# Nanobody substitutions against a CENP-V/GFA domain-containing protein

The target was a CENP-V/GFA domain-containing protein from Gammaproteobacteria.

Target sequence: MHQGRCLCGGVTISTTEPVRDVTACHCGMCQTWGGGPLMAVECKGAAIAIDGEENIVRWQSSAWAERAFCRVCGTHLFYRLRDSDIYEIPAGFFSDEANKRLVSQIYIDNKPGYYSFAEQTPMLTEQDIIALYSSKT

Starting nanobody, numbered sequentially along the chain: ELQLVESGGGLVQAGGSLTVSCAASGFTISRAIVGWSRQAPGKERELVAYIGSGGSTSYEDTVKGRFTISRDNAKNTLYLQMNSLKPEDTAMYYCARGLPFADRFDYWGQGTQVTVSG

A model of the two together, with the target as the first chain:
């Protein structure tokens, strides 16, 4: 069981899944939302428990997704794919987890030029993400 | 290559029905976020309906109950059945594919015109 909390403590999220693999998303929406890539761990909705729902502001960022933050302290809580109930939770939200590692980068062709990560990871372009979600048979 | 080809548009009387189709190639429609948007003259393009990757459907409020989105996975084709058409539904209708995480549609067909006469 792994637990994270927002800066004010008003929202906690717990998961039974490992908090280990971090993906960086370099897309424009993530850049604008958090000032840089979204560095997230992926959790299935069935495997998480959320406390402090009254403090969660949810914004439907597209027809298929929402982004959420704590209304008290502004801590970003997750990006959620509504249909599949998949949560992308900022890795730093689980601040006590020591074994996190950057394992992939997505939308690398959308990445601003002012930073790069030293880690050698798979780096997926927008077209690569399209292929993952729409491969030919 | 990725292609989206819309068809089935036309002129229809108010209260009538029309089905538009979108034949997709270069990707598998059943595993994608796909939808229909429309653009009336002088207006911004607006999302009308979509199907998520898990198959759930969603509709813009003004078309709920009148429009039905569906797909035929064997034909790799997306449909929009439009009933009880109103003059305000007059627009160019585009099918499109959604990008997860980027929260936008990334590709559009050339569109098919639907004109509803009052």
């Amino acid at each position: 069981m792994h637990q994270g909390r927002c800066l004010c403590g008003g929202v906690t999220i717990s998961t039974t899944e490992p908090v280990r693999d971090v993906t960086a998303c370099h897309c424009g929406m993530c850049q604008t939302w958090g000032g840089g890539p979204l560095m997230a761990v992926e959790c299935k909705g069935a495997a998480i428990a959320i406390d402090g729902e009254e403090n969660i502001v949810r914004w439907q960022s597209s027809a298929w997704a929402e982004r959420a933050f704590c209304r008290v302290c502004g801590t970003h809580l997750f990006y959620r794919l509504r249909d599949s109930d998949i949560y992308e939770i900022p890795a730093g939200f689980f601040s006590d987890e020591a074994n996190k590692r950057l394992v992939s980068q997505i939308y690398i062709d959308n990445k601003p030029g002012y930073y790069s990560f030293a880690e050698q990871t798979p780096m997926l372009t927008e077209q690569d993400i399209i292929a993952l979600y729409s491969s030919k048979t | 290559e990725l292609q989206l080809v819309e068809s089935g548009g036309g002129l229809v009387q108010a209260g009538g029905s029309l089905t538009v189709s979108c034949a997709a190639s270069g990707f598998t429609i059943s595993r994608a976020i796909v939808g229909w948007s429309r653009q009336a003259p002088g207006k911004e393009r607006e999302l009308v309906a979509y199907i998520g990757s898990g198959g759930s459907t969603s509709y813009e409020d003004t078309v709920k109950g009148r429009f039905t989105i569906s797909r035929d996975n064997a034909k790799n084709t997306l449909y929009l059945q439009m009933n009880s058409l109103k003059p305000e539904d007059t627009a160019m209708y585009y099918c499109a594919r959604g990008l997860p995480f980027a929260d936008r549609f990334d590709y559009w067909g050339q569109g098919t015109q639907v004109t509803v006469s009052g």

All structures and effects on binding described here were predicted by a model, not measured in a laboratory.

## 1. R97→T

The first candidate carried R97→T in CDR3, replacing an arginine that rested against I130 in a target helix. The substitution appeared to impair predicted binding, so the starting design remained the template. The candidate could not be placed reliably on the target, but threonine may have been too short to reach I130.

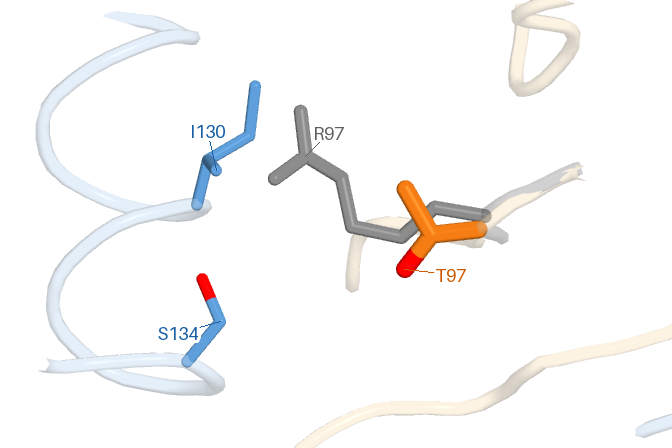
R97→T is overlaid on the template's pose, with the old side chain in gray, the new one in orange, and target I130 and S134 in blue. These views use one predicted model apiece and draw its polar contacts as dashes; some don't hold up in repeat predictions, and the text doesn't count them.

## 2. R97→S and R104→A

R97→S shortened the same side chain beside target I130, while R104→A removed a CDR3 arginine that formed a salt bridge with target E126. The predicted strength of binding shrank, and the template was kept. No dependable pose emerged. Lost packing, lost charge pairing or both could have been responsible.

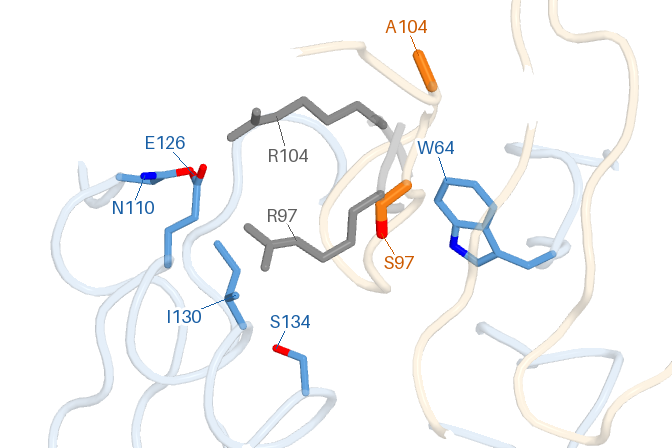
R97→S and R104→A are laid onto the template's pose beside target W64, N110, E126, I130 and S134.

## 3. A102→Y

A102→Y put a large aromatic ring where a CDR3 alanine had nestled against target loop residues C27 and Y107. The modelled interface was plausibly less stable, and alanine stayed. The new contacts were uncertain, though a space suited to a methyl group may simply have been too tight for tyrosine.

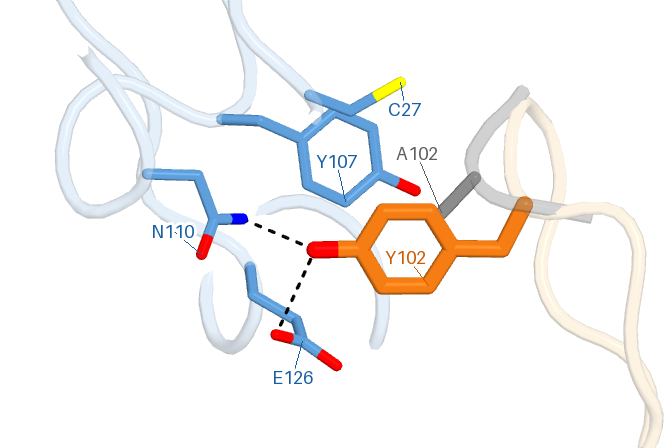
A102→Y is shown with target C27, Y107, N110 and E126.

## 4. D106→V

D106→V replaced a CDR3 aspartate that lay near another negative charge, target E126. Predicted binding improved greatly, and this candidate became the template.

V106 packed against target I130. Binder L2 also reached I130, and binder R97 gained hydrogen bonds to the backbone of target I129 and I130. Elsewhere, binder S53 lost its backbone hydrogen bond to target D83, and binder F101 lost contact with target L81 and Y133. Valine probably helped both by removing charge repulsion and by offering a nonpolar surface to the helix.

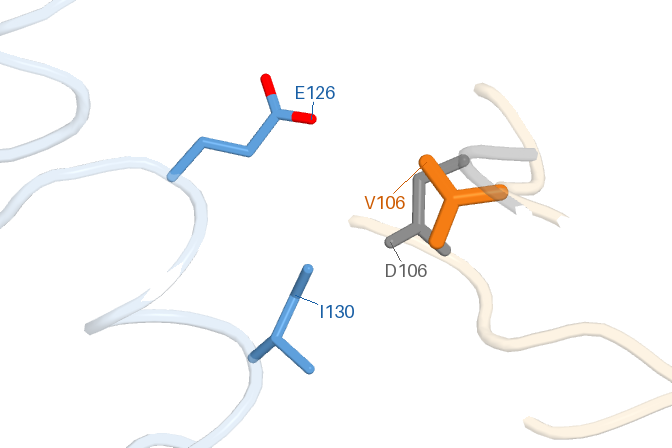
D106→V is shown with target E126 and I130.

## 5. G54→I and F105→W

G54→I added a side chain to a CDR2 glycine whose backbone hydrogen-bonded to target D83, and F105→W enlarged a CDR3 ring lying against target W64. Together they appeared to improve binding in the model, and both entered the template.

I54 kept the backbone bond and added packing against target loop residues D83 and S84, although binder G55 lost its backbone bond to D83. W105 stayed against target W64. Either larger side chain might have buried more surface, so neither could be credited alone.

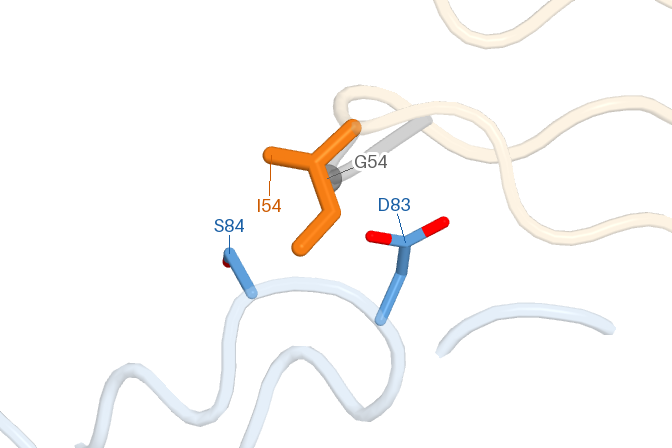
G54→I is shown beside target D83 and S84.

## 6. R97→L and F101→H

This candidate combined R97→L with F101→H in CDR3. The arginine had packed against target I130 and hydrogen-bonded to its backbone. The phenylalanine had sat among target C25, Y79, E88, I106 and Y107, with its backbone bonded to target R67 and Y79. The computed strength of binding grew, and both substitutions were carried forward.

L97 still touched target I130, without the hydrogen bond. H101 kept the backbone bonds but lost target C25 and Y107, while binder D103 gained contact with target M29. Leucine may have suited the nonpolar helix surface well enough to offset a less snug ring, but this pair could not separate the effects.

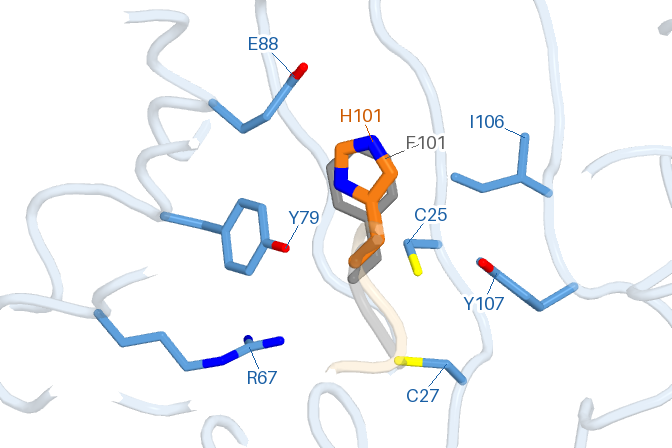
F101→H is shown among target C25, C27, R67, Y79, E88, I106 and Y107.

## 7. Y50→L and H101→F

Y50→L replaced a CDR2 tyrosine that touched target A63 and W64 and hydrogen-bonded to the A63 backbone. H101→F restored phenylalanine where histidine had contacted target Y79, E88 and I106. The predicted interface was plausibly more stable, and this became the template.

L50 retained only the packing against target A63. F101 kept the histidine's contacts and backbone bonds, and also reached target C25, C30, L38 and Y107. Better filling of this largely nonpolar pocket was a reasonable explanation, although the leucine could also have contributed.

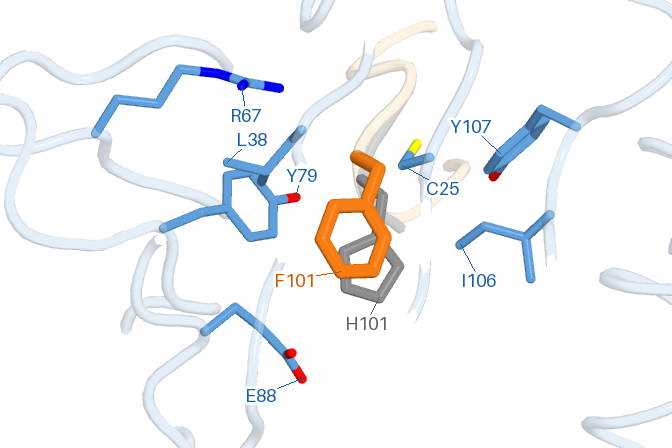
H101→F is shown among target C25, L38, R67, Y79, E88, I106 and Y107.

## 8. I33→L and S56→Y

I33→L reshaped a CDR1 side chain touching target W64, and S56→Y replaced a CDR2 serine that packed against and hydrogen-bonded to target D83. Binding was predicted to deteriorate sharply, so neither was kept.

L33 still touched target W64. Y56 remained against target D83 but hydrogen-bonded to target R82 instead. A small hydroxyl-bearing residue may have fitted this loop better, or leucine's different branching may have matched the tryptophan poorly.

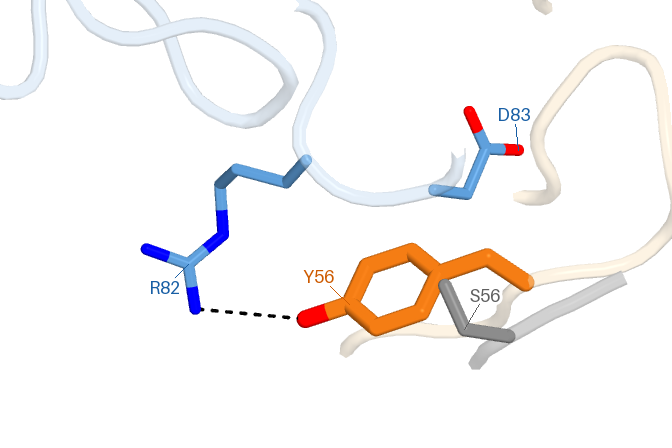
S56→Y is shown with target R82 and D83.

## 9. G52→S and G55→R

G52→S and G55→R gave side chains to CDR2 glycines that only grazed target D83. The pair appeared to impair modelled binding, leaving the template unchanged.

Neither new residue made a lasting target contact. Binder S53 and I54 lost their backbone bonds to target D83, and binder P100 lost its packing against target Y133. Glycine allows backbone angles that other residues resist, so these substitutions may have distorted the CDR2 turn.

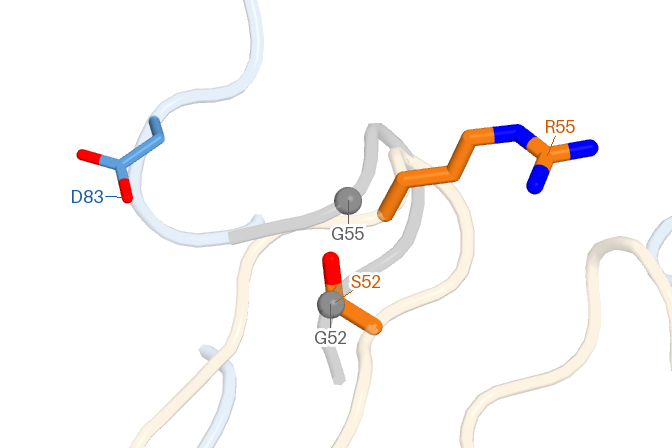
G52→S and G55→R are shown near target D83.

## 10. L97→R

L97→R returned arginine to the position where leucine lay against target I130. The expected strength of binding shrank greatly, and leucine stayed.

R97 packed against target I130 and regained the hydrogen bond to its backbone, so the contacts alone did not explain the loss. Partly burying a charge beside a nonpolar surface may have cost more than the bond returned. This single substitution supported a role for leucine in the sixth candidate's gain.

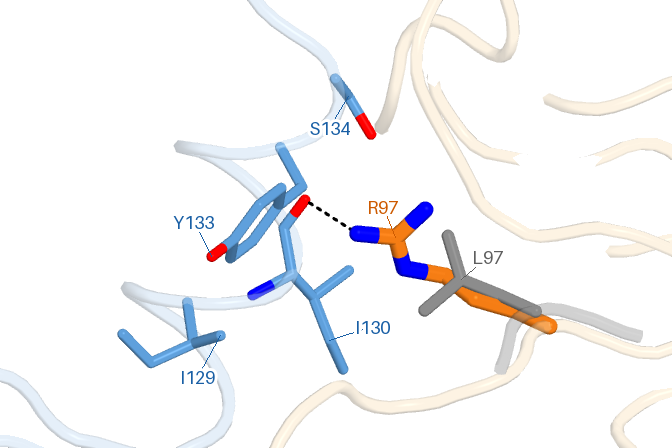
L97→R is shown with target I129, I130, Y133 and S134.

## 11. G98→K

G98→K introduced a long, charged side chain at a CDR3 glycine that just brushed target W64. The computed interface was plausibly far less stable, and the substitution was dropped. The model found no convincing arrangement for the complex. Lysine may have lacked room or changed the loop's shape.

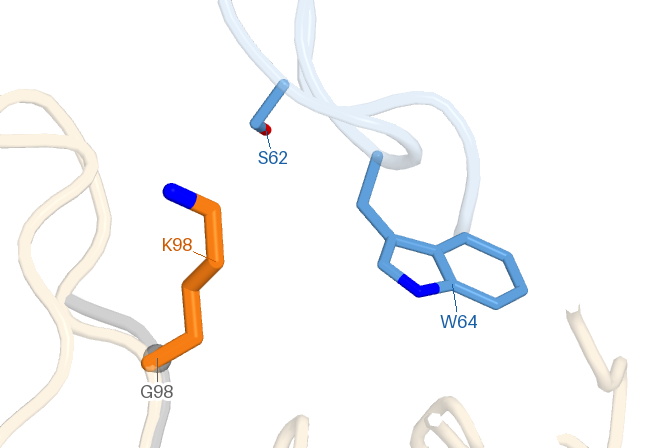
G98→K is shown beside target S62 and W64.

## 12. R31→E and F101→S

R31→E reversed the charge of a CDR1 residue that touched target K136 and T137 and hydrogen-bonded to the K136 backbone. F101→S removed the ring from the pocket around target Y79 and I106. In the prediction, binding deteriorated severely, and the template stood.

The pose was too uncertain to assign contacts. Emptying the pocket was a likely cost, but the charge reversal could have mattered too.

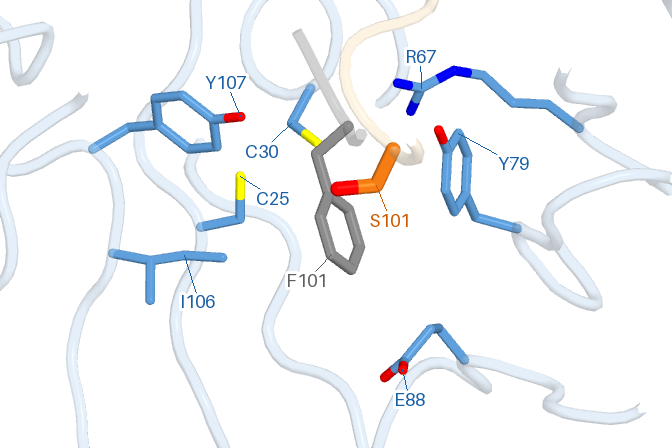
F101→S is laid onto the template's pose among target C25, C30, R67, Y79, E88, I106 and Y107.

## 13. R31→K and I54→G

R31→K kept a positive charge where arginine had met target K136 and T137, while I54→G removed the side chain resting on target D83. The pair appeared to have essentially no effect on predicted binding, and the template was retained.

K31 only skimmed target Y133, K136 and T137. G54 kept its backbone bond to target D83, though binder S53 lost its own. Unless opposing effects cancelled, neither replaced side chain mattered much. That hinted, without proof, that W105 had supplied the fifth candidate's gain.

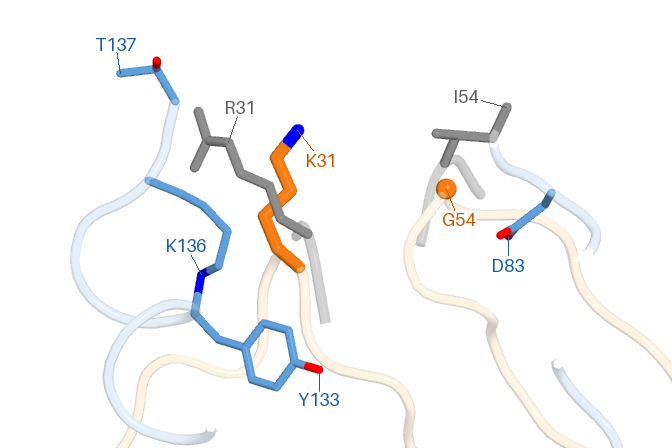
R31→K and I54→G are shown with target D83, Y133, K136 and T137.

## 14. I33→V and F101→W

I33→V trimmed the side chain against target W64, and F101→W enlarged the ring in the pocket around target Y79. The modelled strength of binding shrank, and neither was adopted.

V33 still touched target W64 and gained a backbone hydrogen bond to target Y133. W101 kept most pocket contacts, gaining target A40 but losing C30, while binder D103 lost its hydrogen bond to target W64. The bulkier ring may have nudged CDR3 out of place, although the smaller valine could also have weakened packing.

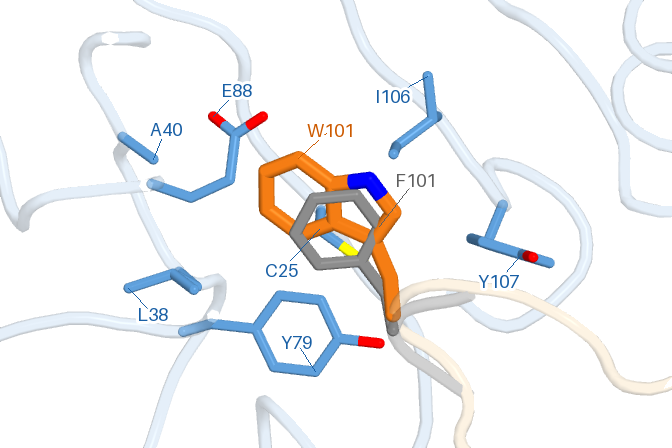
F101→W is shown among target C25, L38, A40, Y79, E88, I106 and Y107.

## 15. S56→Y and L99→H

S56→Y again replaced the serine bonded to target D83. L99→H changed a CDR3 leucine that packed against target E126 and I130 and made a backbone hydrogen bond to target W64. The predicted interface was plausibly much less stable, so the template stayed.

No trustworthy pose was obtained. Histidine may have been too polar for the helix surface, but S56→Y had now featured in two large losses without being tested alone.

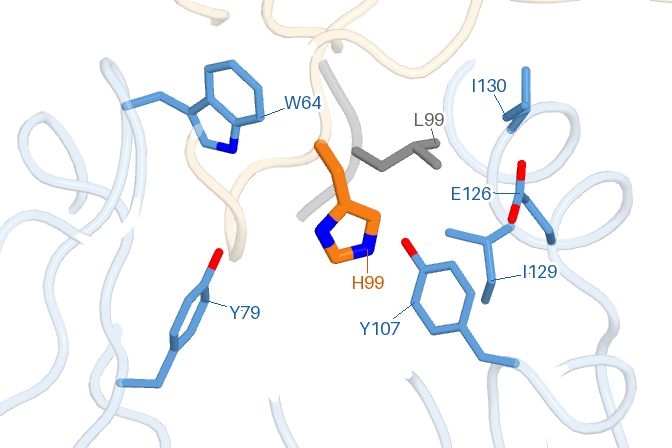
L99→H is laid onto the template's pose with target W64, Y79, Y107, E126, I129 and I130.

## The final design and the target's preferences

The seventh candidate was the best overall, with far better predicted binding than the start. It carried Y50→L, G54→I, R97→L, F105→W and D106→V.

Final sequence: ELQLVESGGGLVQAGGSLTVSCAASGFTISRAIVGWSRQAPGKERELVALIGSIGSTSYEDTVKGRFTISRDNAKNTLYLQMNSLKPEDTAMYYCALGLPFADRWVYWGQGTQVTVSG

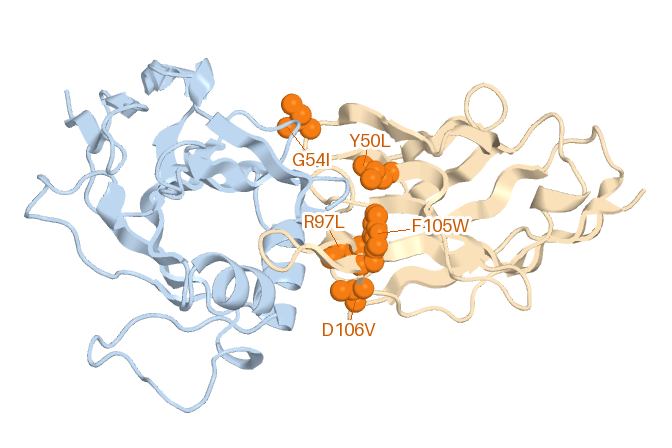
The final complex is shown with the target in pale blue, the binder in pale orange and the side chains that differ from the start as orange spheres.

The predictions favored an interface carried mainly by CDR3. Binder L97, L99 and V106 presented nonpolar side chains to target I130, with single substitutions supporting the choices at 97 and 106. Binder F101 filled the pocket around target Y79, and phenylalanine seemed the best fit there, though it was never varied alone. Next to it, small alanine was preferred to tyrosine at 102.

Binder I33 and aromatic W105 covered target W64, while binder D103 and R104 paired with the opposite charges of target R67 and E126. In CDR2, the predictions favored keeping G52 and G55 and, less certainly, small polar S56 beside target D83. Binder positions 31 and 54 seemed more tolerant.

On the binder, the predictions argued against a negative charge at 106, arginine or a short polar residue at 97, and large side chains at 98 or 102. Overall, they favored close nonpolar packing and compatible charges, and an added hydrogen bond was no guarantee of a better design.